User: The target is a YcfA family protein: MGGKRLPAVRPREVIRALERNGFVIRRQTGSHVQLYHRTDPKRFVTVPYHNKDLNIKTLRSIIARAGWTIEEFLEVL
The starting antibody Fv, numbered sequentially along each chain: VH: EVQLLESGGGLVQPGGSLRLSCAASGFTFSSNEMSWVRQAPGKGLEWVSSISLGGTTTYYADSVKGRFTISRDNSKNTLYLQMNSLRAEDTAVYYCARMWEGIFIKPDEEDVWGQGTTVTVSS VL: QAVLTQPASLSASPGASASLTCTLRSGINVGNYIIYWYQQKPGSPPQYLLRYVSDALKQQGSGVPSRFSGSKDASANAGILLISGLQSEDEADYYCMIVDGPDIVFGGGTKLTVL

A model of the two together, with the target as the first chain:
Amino acid sequence: MGGKRLPAVRPREVIRALERNGFVIRRQTGSHVQLYHRTDPKRFVTVPYHNKDLNIKTLRSIIARAGWTIEEFLEVL
Amino acid sequence: EVQLLESGGGLVQPGGSLRLSCAASGFTFSSNEMSWVRQAPGKGLEWVSSISLGGTTTYYADSVKGRFTISRDNSKNTLYLQMNSLRAEDTAVYYCARMWEGIFIKPDEEDVWGQGTTVTVSS
Amino acid sequence: QAVLTQPASLSASPGASASLTCTLRSGINVGNYIIYWYQQKPGSPPQYLLRYVSDALKQQGSGVPSRFSGSKDASANAGILLISGLQSEDEADYYCMIVDGPDIVFGGGTKLTVL
Repeated sequence: MGGKRLPAVRPREVIRALERNGFVIRRQTGSHVQLYHRTDPKRFVTVPYHNKDLNIKTLRSIIARAGWTIEEFLEVL
Repeated sequence: EVQLLESGGGLVQPGGSLRLSCAASGFTFSSNEMSWVRQAPGKGLEWVSSISLGGTTTYYADSVKGRFTISRDNSKNTLYLQMNSLRAEDTAVYYCARMWEGIFIKPDEEDVWGQGTTVTVSS
Repeated sequence: QAVLTQPASLSASPGASASLTCTLRSGINVGNYIIYWYQQKPGSPPQYLLRYVSDALKQQGSGVPSRFSGSKDASANAGILLISGLQSEDEADYYCMIVDGPDIVFGGGTKLTVL
């Protein structure tokens, strides 16, 4: 079997997880929110901000850009 | 109820040391970044230091770097500030605070501040 | 130049509105920061009021009346706390705050007097 399954998550839940883990919102551009890690700016993520579950490919991309494994993300969610 | 209670303030001469403590209750202490913020008599708020939830990342205002050390003991729900080489300008009320740095918070995660403990540095 | 600048004092009449400004220094842009607001009454610790990124991204403190609101004035490079329908209990010191990289930075505070 592959890695752990990702649950259905909304943009605000992912943004909250990022904010609790050293990321700060820098900018909102249209329907996208940009966050940078306070002390490691290579950890930069863009989250589409809407009221629906994130597409799984998009969620995996956000997790990878945050510098997390899927397991680490699930621990901080 | 969520509570933060500071202790360890007092009168000390310049060059002296004090250790502040903050006892936390009513929330999961180990899941929260914690901060010290001070306020000199008649002056505004000044951030002093913050520490990550696991204690591995510490942040300091330039004015206290090298003199103050923030630490935490998650098993005792306690935050600490070791203050060395104290100066007259360190005279202030020192607040322990849980400060959420993001936009999306749950109602029970809102910022909470203690009542403060007073440090007076005077010759 | 201070990172955040607030006027030292402001007076307004009961029932009127007060607009409290928090101006960021040149070299940084208000559009890139969450603006946090705190109220402090004499002898008490600060109390959280609200935080603001945009009209779509904001959070009001629990129990904070809706007459308190946040905004930004991009042309002035400033965060704004608007208090409408001023009441005598709104007389207090008000601080803005930002997270600037590793640092938490407070403004100098504004003493609001309700006459």

Advisor: All structures and binding effects here are inferred by computation, not observed in experiments.

User: What happens with heavy-chain Lys106 to Asp?

Advisor: The change is predicted to weaken binding, so the starting design remains the current lead. Lys106, in CDR-H3, lies against target Arg16, putting two positive charges close together. An acid looks like a natural partner for that arginine, but the mutant cannot be placed reliably on the target. Lysine's long carbon chain may supply contact that a short aspartate cannot.

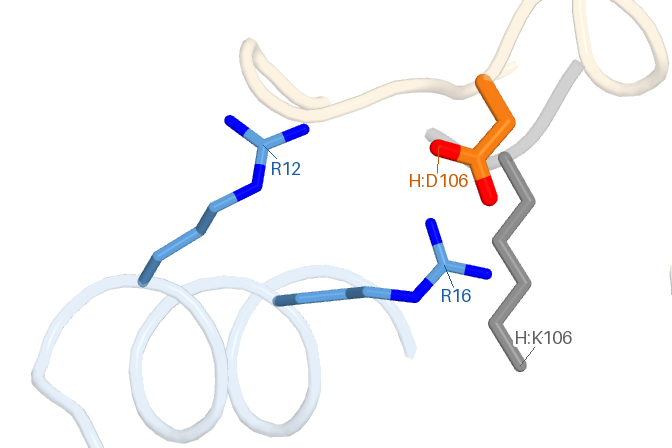
Heavy-chain Lys106 to Asp, with the old side chain gray, the new one orange, and target Arg12 and Arg16 blue. Throughout, dashed lines are the polar contacts of just the one model drawn; only those that persist from model to model count as bonds in the text.

User: And light-chain Gly101 to Arg?

Advisor: That is computed to be strongly unfavorable. This CDR-L3 glycine makes a backbone hydrogen bond with target Arg38, whereas the mutant has no dependable binding geometry. A bulky, positive side chain probably crowds the loop and repels the target arginine.

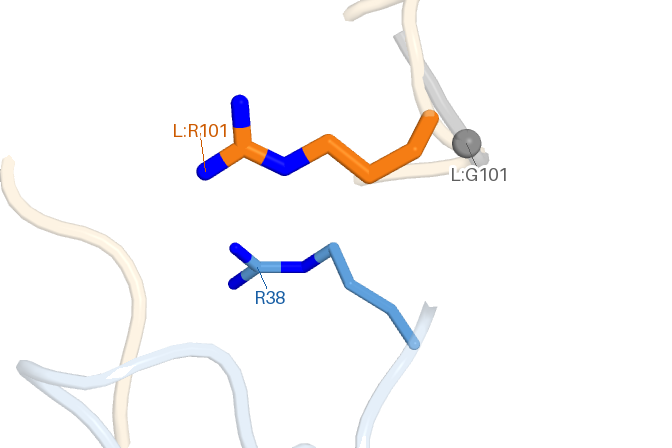
Light-chain Gly101 to Arg near target Arg38, with the old binder superimposed on the new pose.

User: What about light-chain Val53 to Phe?

Advisor: It is predicted to strengthen binding greatly, and this mutant becomes the current lead. Valine at this CDR-L2 position contacts only target Ile25. Phenylalanine keeps that contact and extends along the same strand to Arg26 and Arg27. The broad ring likely helps by covering nonpolar surface beyond valine's reach, which even arginines offer along their stems.

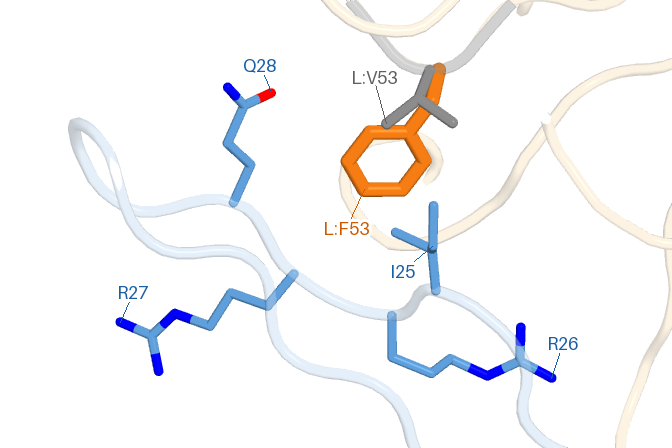
Light-chain Val53 to Phe, with target Ile25, Arg26, Arg27 and Gln28.

User: How does heavy-chain Gly102 to Ile fare?

Advisor: This change is computed to be highly unfavorable. Gly102, in CDR-H3, only grazes target Glu19, yet with isoleucine the arrangement of the complex becomes uncertain. The loop may need glycine's small size or its freedom to adopt unusual backbone angles, so little direct contact does not mean a residue is free to change.

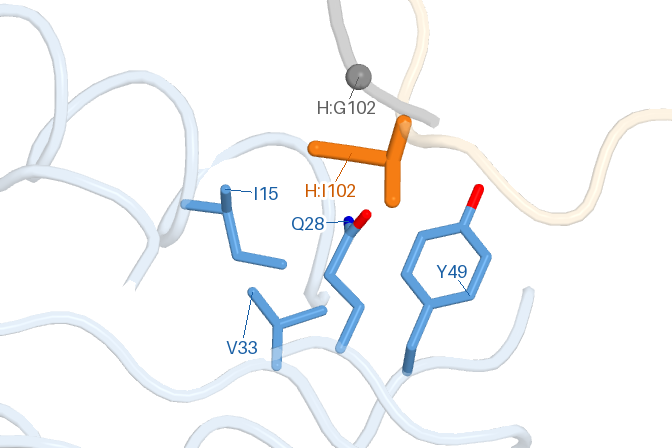
Heavy-chain Gly102 to Ile with target Ile15, Gln28, Val33 and Tyr49, the old binder overlaid on the new pose.

User: What does light-chain Ile34 to Leu do?

Advisor: It is predicted to leave binding about the same, and the current lead keeps isoleucine. This CDR-L1 residue brushes target Glu19 and Ile25, while leucine makes no consistent contact. Those marginal interactions appear to contribute little.

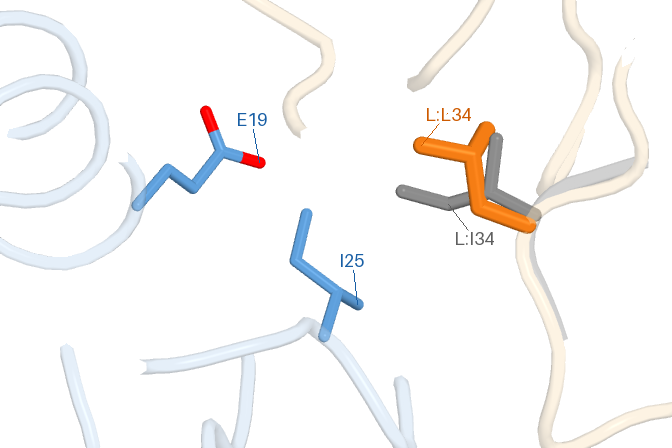
Light-chain Ile34 to Leu, with target Glu19 and Ile25.

User: And light-chain Leu57 to Phe?

Advisor: The change is computed to be roughly neutral, so leucine stays. In the current lead, this CDR-L2 side chain rests against target Ile25, Val33 and Tyr49. Phenylalanine retains Val33 and Tyr49 and trades Ile25 for Gln28. This largely hydrophobic patch seems to accept either nonpolar shape.

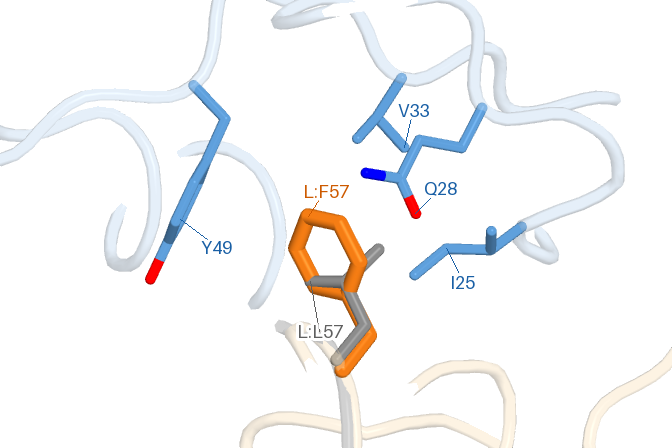
Light-chain Leu57 to Phe, with target Ile25, Gln28, Val33 and Tyr49.

User: What about light-chain Leu57 to Tyr?

Advisor: Tyrosine is predicted to weaken binding sharply. It also exchanges target Ile25 for Gln28 while keeping Val33 and Tyr49, so the contacts alone do not explain why it differs from phenylalanine. One possibility is that its hydroxyl is partly buried without a good hydrogen-bond partner.

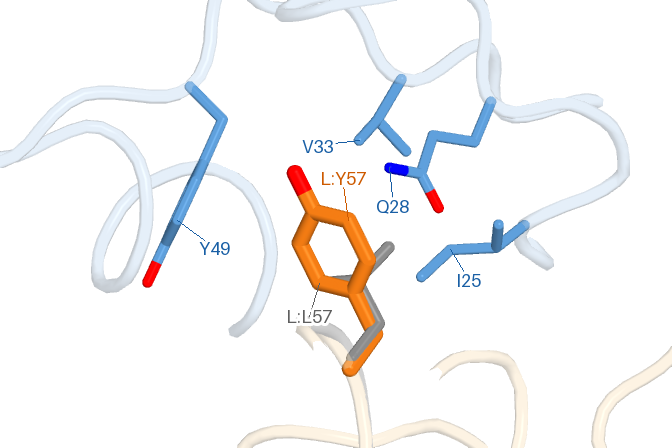
Light-chain Leu57 to Tyr, shown with target Ile25, Gln28, Val33 and Tyr49.

User: How does light-chain Tyr33 to Ile compare with the current lead?

Advisor: It is computed to be unfavorable. The CDR-L1 tyrosine lies against target Arg26, which isoleucine hardly reaches. A flat aromatic ring suits arginine's long stem and planar charged tip, and the shorter, branched replacement probably gives up that fit.

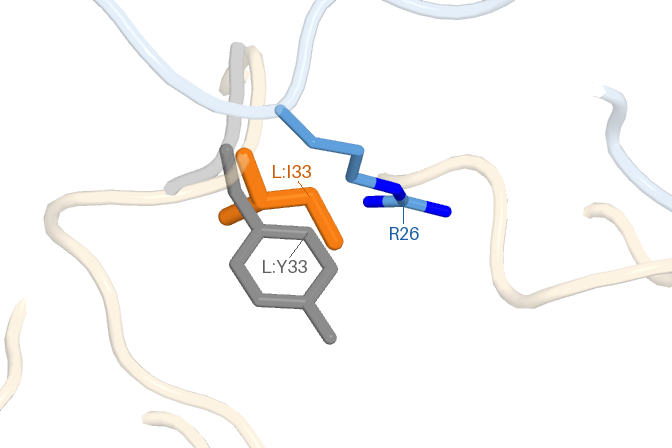
Light-chain Tyr33 to Ile, with target Arg26.

User: And light-chain Leu57 to His?

Advisor: Histidine is computed to be very unfavorable. Of leucine's target partners, Ile25, Val33 and Tyr49, only Tyr49 remains. Elsewhere, heavy-chain Glu109 loses its salt bridge to target Arg20. Taken with phenylalanine and tyrosine, this suggests that the position tolerates a ring provided it carries no polar group.

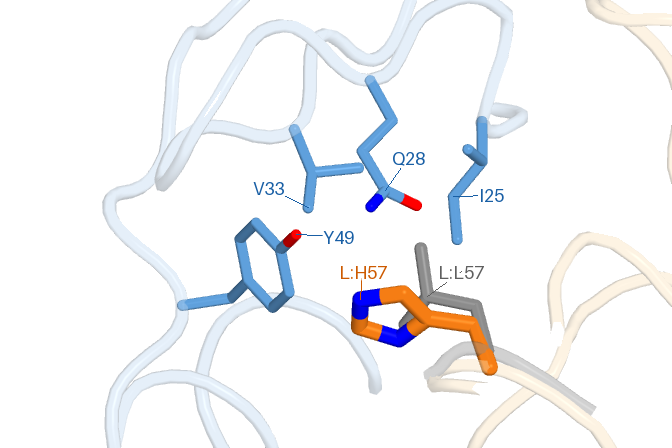
Light-chain Leu57 to His, alongside target Ile25, Gln28, Val33 and Tyr49.

User: What is the effect of light-chain Pro102 to Ser?

Advisor: It is predicted to weaken binding. The CDR-L3 proline has a backbone hydrogen bond with target Arg38, which dwindles to a faint contact with serine. Light-chain Val99 also loses its contact with Arg38, and heavy-chain Tyr59 loses target Thr39. Proline's rigidity plausibly holds the loop in a shape that supports these neighboring interactions.

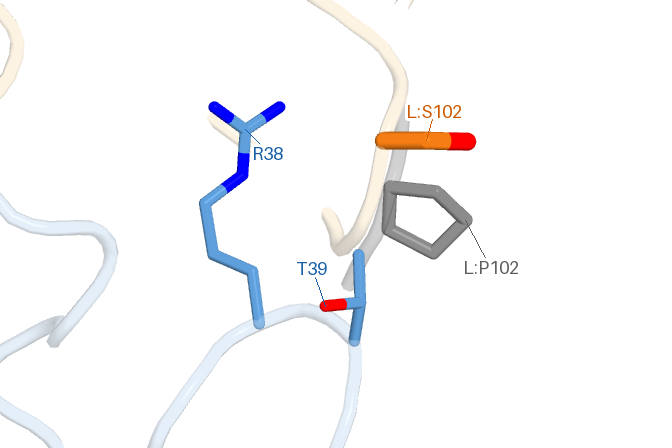
Light-chain Pro102 to Ser, with target Arg38 and Thr39.

User: What about heavy-chain Trp100 to Tyr?

Advisor: This is computed to be favorable, and it joins light-chain Phe53 in the current lead. Both rings at this CDR-H3 position sit against Arg20 on the target helix, so the contacts show no clear cause. Tyrosine may fit the space more easily while preserving an aromatic face for the arginine.

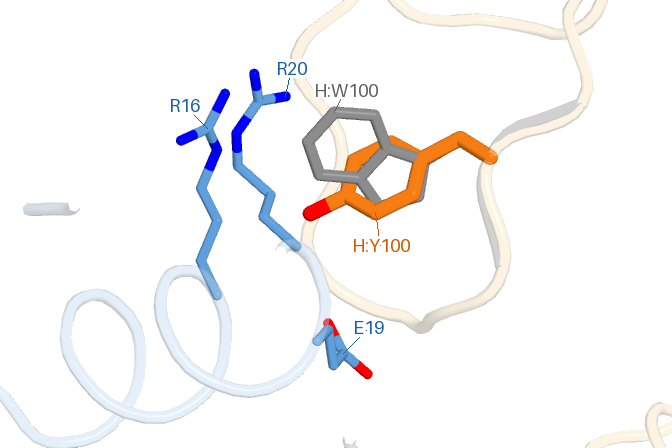
Heavy-chain Trp100 to Tyr, with target Arg16, Glu19 and Arg20.

User: And heavy-chain Ile105 to Leu?

Advisor: Predicted binding is essentially unchanged, so isoleucine is retained. Although the position lies within CDR-H3, neither residue makes lasting contact with the target, and swapping such similar side chains presumably leaves the loop undisturbed.

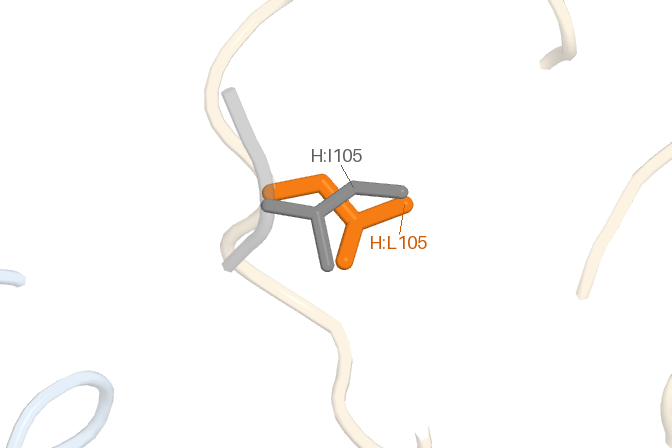
Heavy-chain Ile105 to Leu, with no target residue near enough to draw.

User: How does heavy-chain Phe104 to Arg turn out?

Advisor: The change is predicted to weaken binding severely. Phe104, in CDR-H3, nestles among target Arg12, Ile15, Arg16 and Tyr49 and makes a backbone hydrogen bond with Glu19. The mutant yields no trustworthy model of the complex. Arginine likely sacrifices the ring's hydrophobic fit while bringing positive charge into an already positive site.

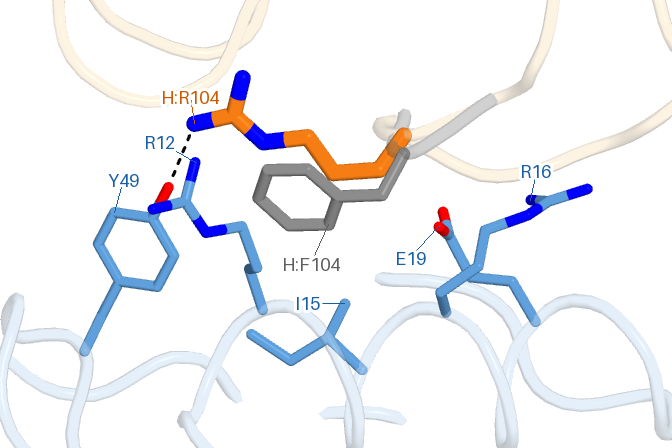
Heavy-chain Phe104 to Arg, with target Arg12, Ile15, Arg16, Glu19 and Tyr49.

User: What does light-chain Ser54 to Arg do?

Advisor: It is computed to be unfavorable. The CDR-L2 serine forms a hydrogen bond with target Gln28. Arginine still touches Gln28 but lacks that bond, and light-chain Leu57 loses contact with target Val33. A small polar residue seems to fit here, where a long one may displace its neighbors.

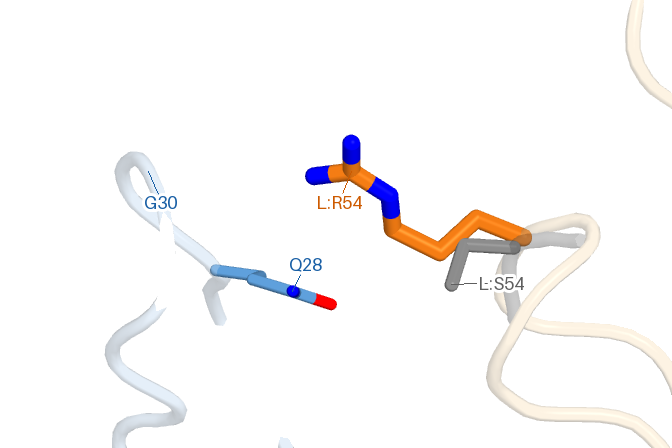
Light-chain Ser54 to Arg, with target Gln28 and Gly30.

User: And heavy-chain Gly54 to Lys?

Advisor: Lysine is predicted to strengthen binding and is carried into the current lead. Neither residue at this CDR-H2 position contacts the target consistently, but in the mutant heavy-chain Tyr100 gains a hydrogen bond to target Glu19. The benefit may therefore be indirect, though the contacts do not show how lysine brings it about.

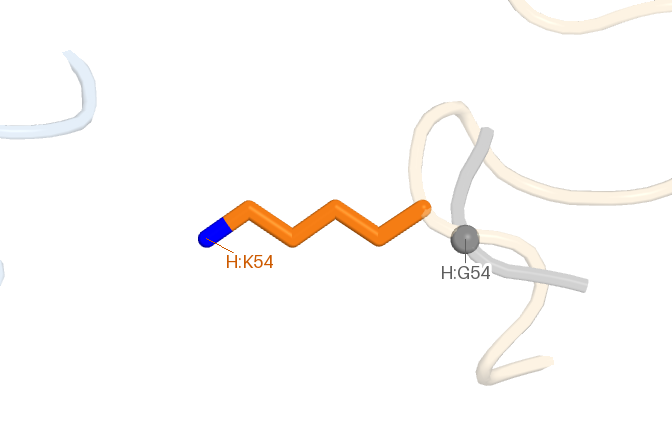
Heavy-chain Gly54 to Lys, with no target residue close enough to show.

User: What happens with light-chain Val99 to Leu?

Advisor: That change is computed to be unfavorable. The CDR-L3 valine sits against target Arg38, whereas leucine instead makes a backbone hydrogen bond with target Arg26. Meanwhile, heavy-chain Ser31 loses its backbone hydrogen bond with target Arg20, and heavy-chain Tyr100 its bond to target Glu19. The larger side chain may shift how the antibody is seated, costing more than the new bond returns.

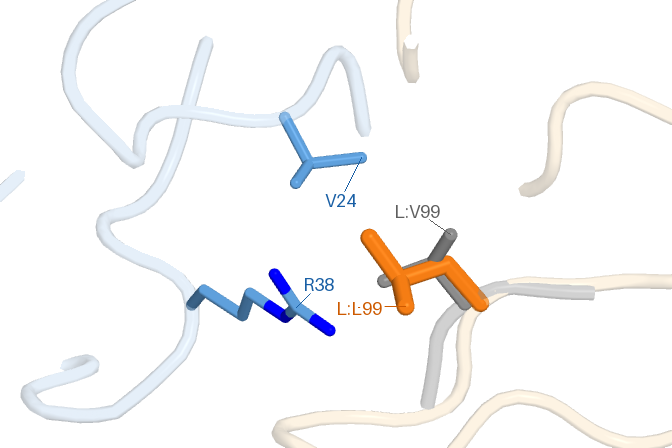
Light-chain Val99 to Leu, with target Val24 and Arg38.

User: What about heavy-chain Lys106 to Glu?

Advisor: It is predicted to weaken binding. Lysine lies along target Arg16, but glutamate only skims it and forms no salt bridge. The hydrogen bond between heavy-chain Tyr100 and target Glu19 also disappears. Since both acids fare worse here, lysine's close contact or its influence on loop shape probably outweighs the charge repulsion.

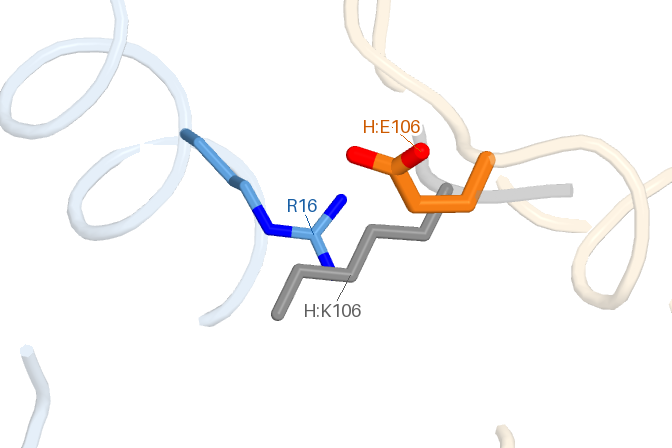
Heavy-chain Lys106 to Glu, with target Arg16.

User: Which design ranks highest overall?

Advisor: The one combining light-chain Val53 to Phe, heavy-chain Trp100 to Tyr and heavy-chain Gly54 to Lys. Together these are predicted to strengthen binding greatly over the start, and the interface is modelled with confidence.

Its sequence is: VH: EVQLLESGGGLVQPGGSLRLSCAASGFTFSSNEMSWVRQAPGKGLEWVSSISLKGTTTYYADSVKGRFTISRDNSKNTLYLQMNSLRAEDTAVYYCARMYEGIFIKPDEEDVWGQGTTVTVSS VL: QAVLTQPASLSASPGASASLTCTLRSGINVGNYIIYWYQQKPGSPPQYLLRYFSDALKQQGSGVPSRFSGSKDASANAGILLISGLQSEDEADYYCMIVDGPDIVFGGGTKLTVL

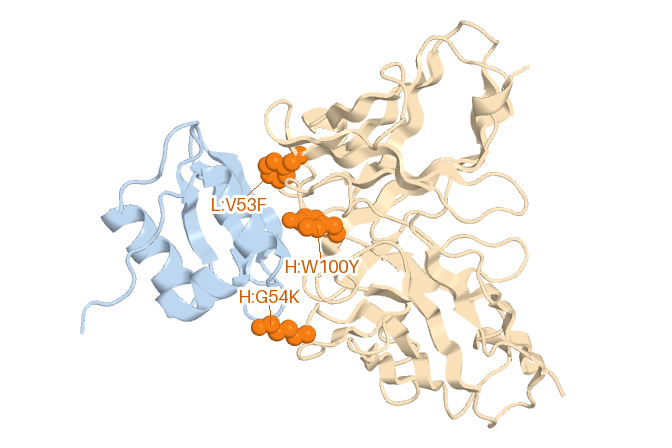
The whole final complex, with the target pale blue, the binder pale orange, and side chains that differ from the start as orange spheres.

User: So what does this target want from a binder?

Advisor: The predictions favor aromatic rings and well-placed acids against its arginine-rich surface. At the target helix, heavy-chain Phe104 fills the site formed by Arg12, Ile15, Arg16 and nearby Tyr49, heavy-chain Tyr100 meets Glu19 and Arg20, and heavy-chain Glu109 pairs with Arg16 and Arg20.

Along the target strands, they favor rings at light-chain 33 and 53 to cover Ile25 through Arg27, a small hydrogen-bonding residue at light-chain 54 for Gln28, and nonpolar leucine or phenylalanine at light-chain 57.

Target Arg38 forms salt bridges with heavy-chain Glu33 and Glu101 and touches heavy-chain Tyr59, although no mutant tests those residues or heavy-chain Glu109. Around the same arginine, the predictions favor keeping the compact light-chain Val99, Gly101 and Pro102. Away from direct contact, they prefer lysine to glycine at heavy-chain 54.

They argue against adding arginine at heavy-chain 104 or light-chain 54 and 101, putting polar rings at light-chain 57, and adding bulk at heavy-chain Gly102. They also disfavor acids at heavy-chain 106: a nearby target arginine is not enough to make a charge reversal pay.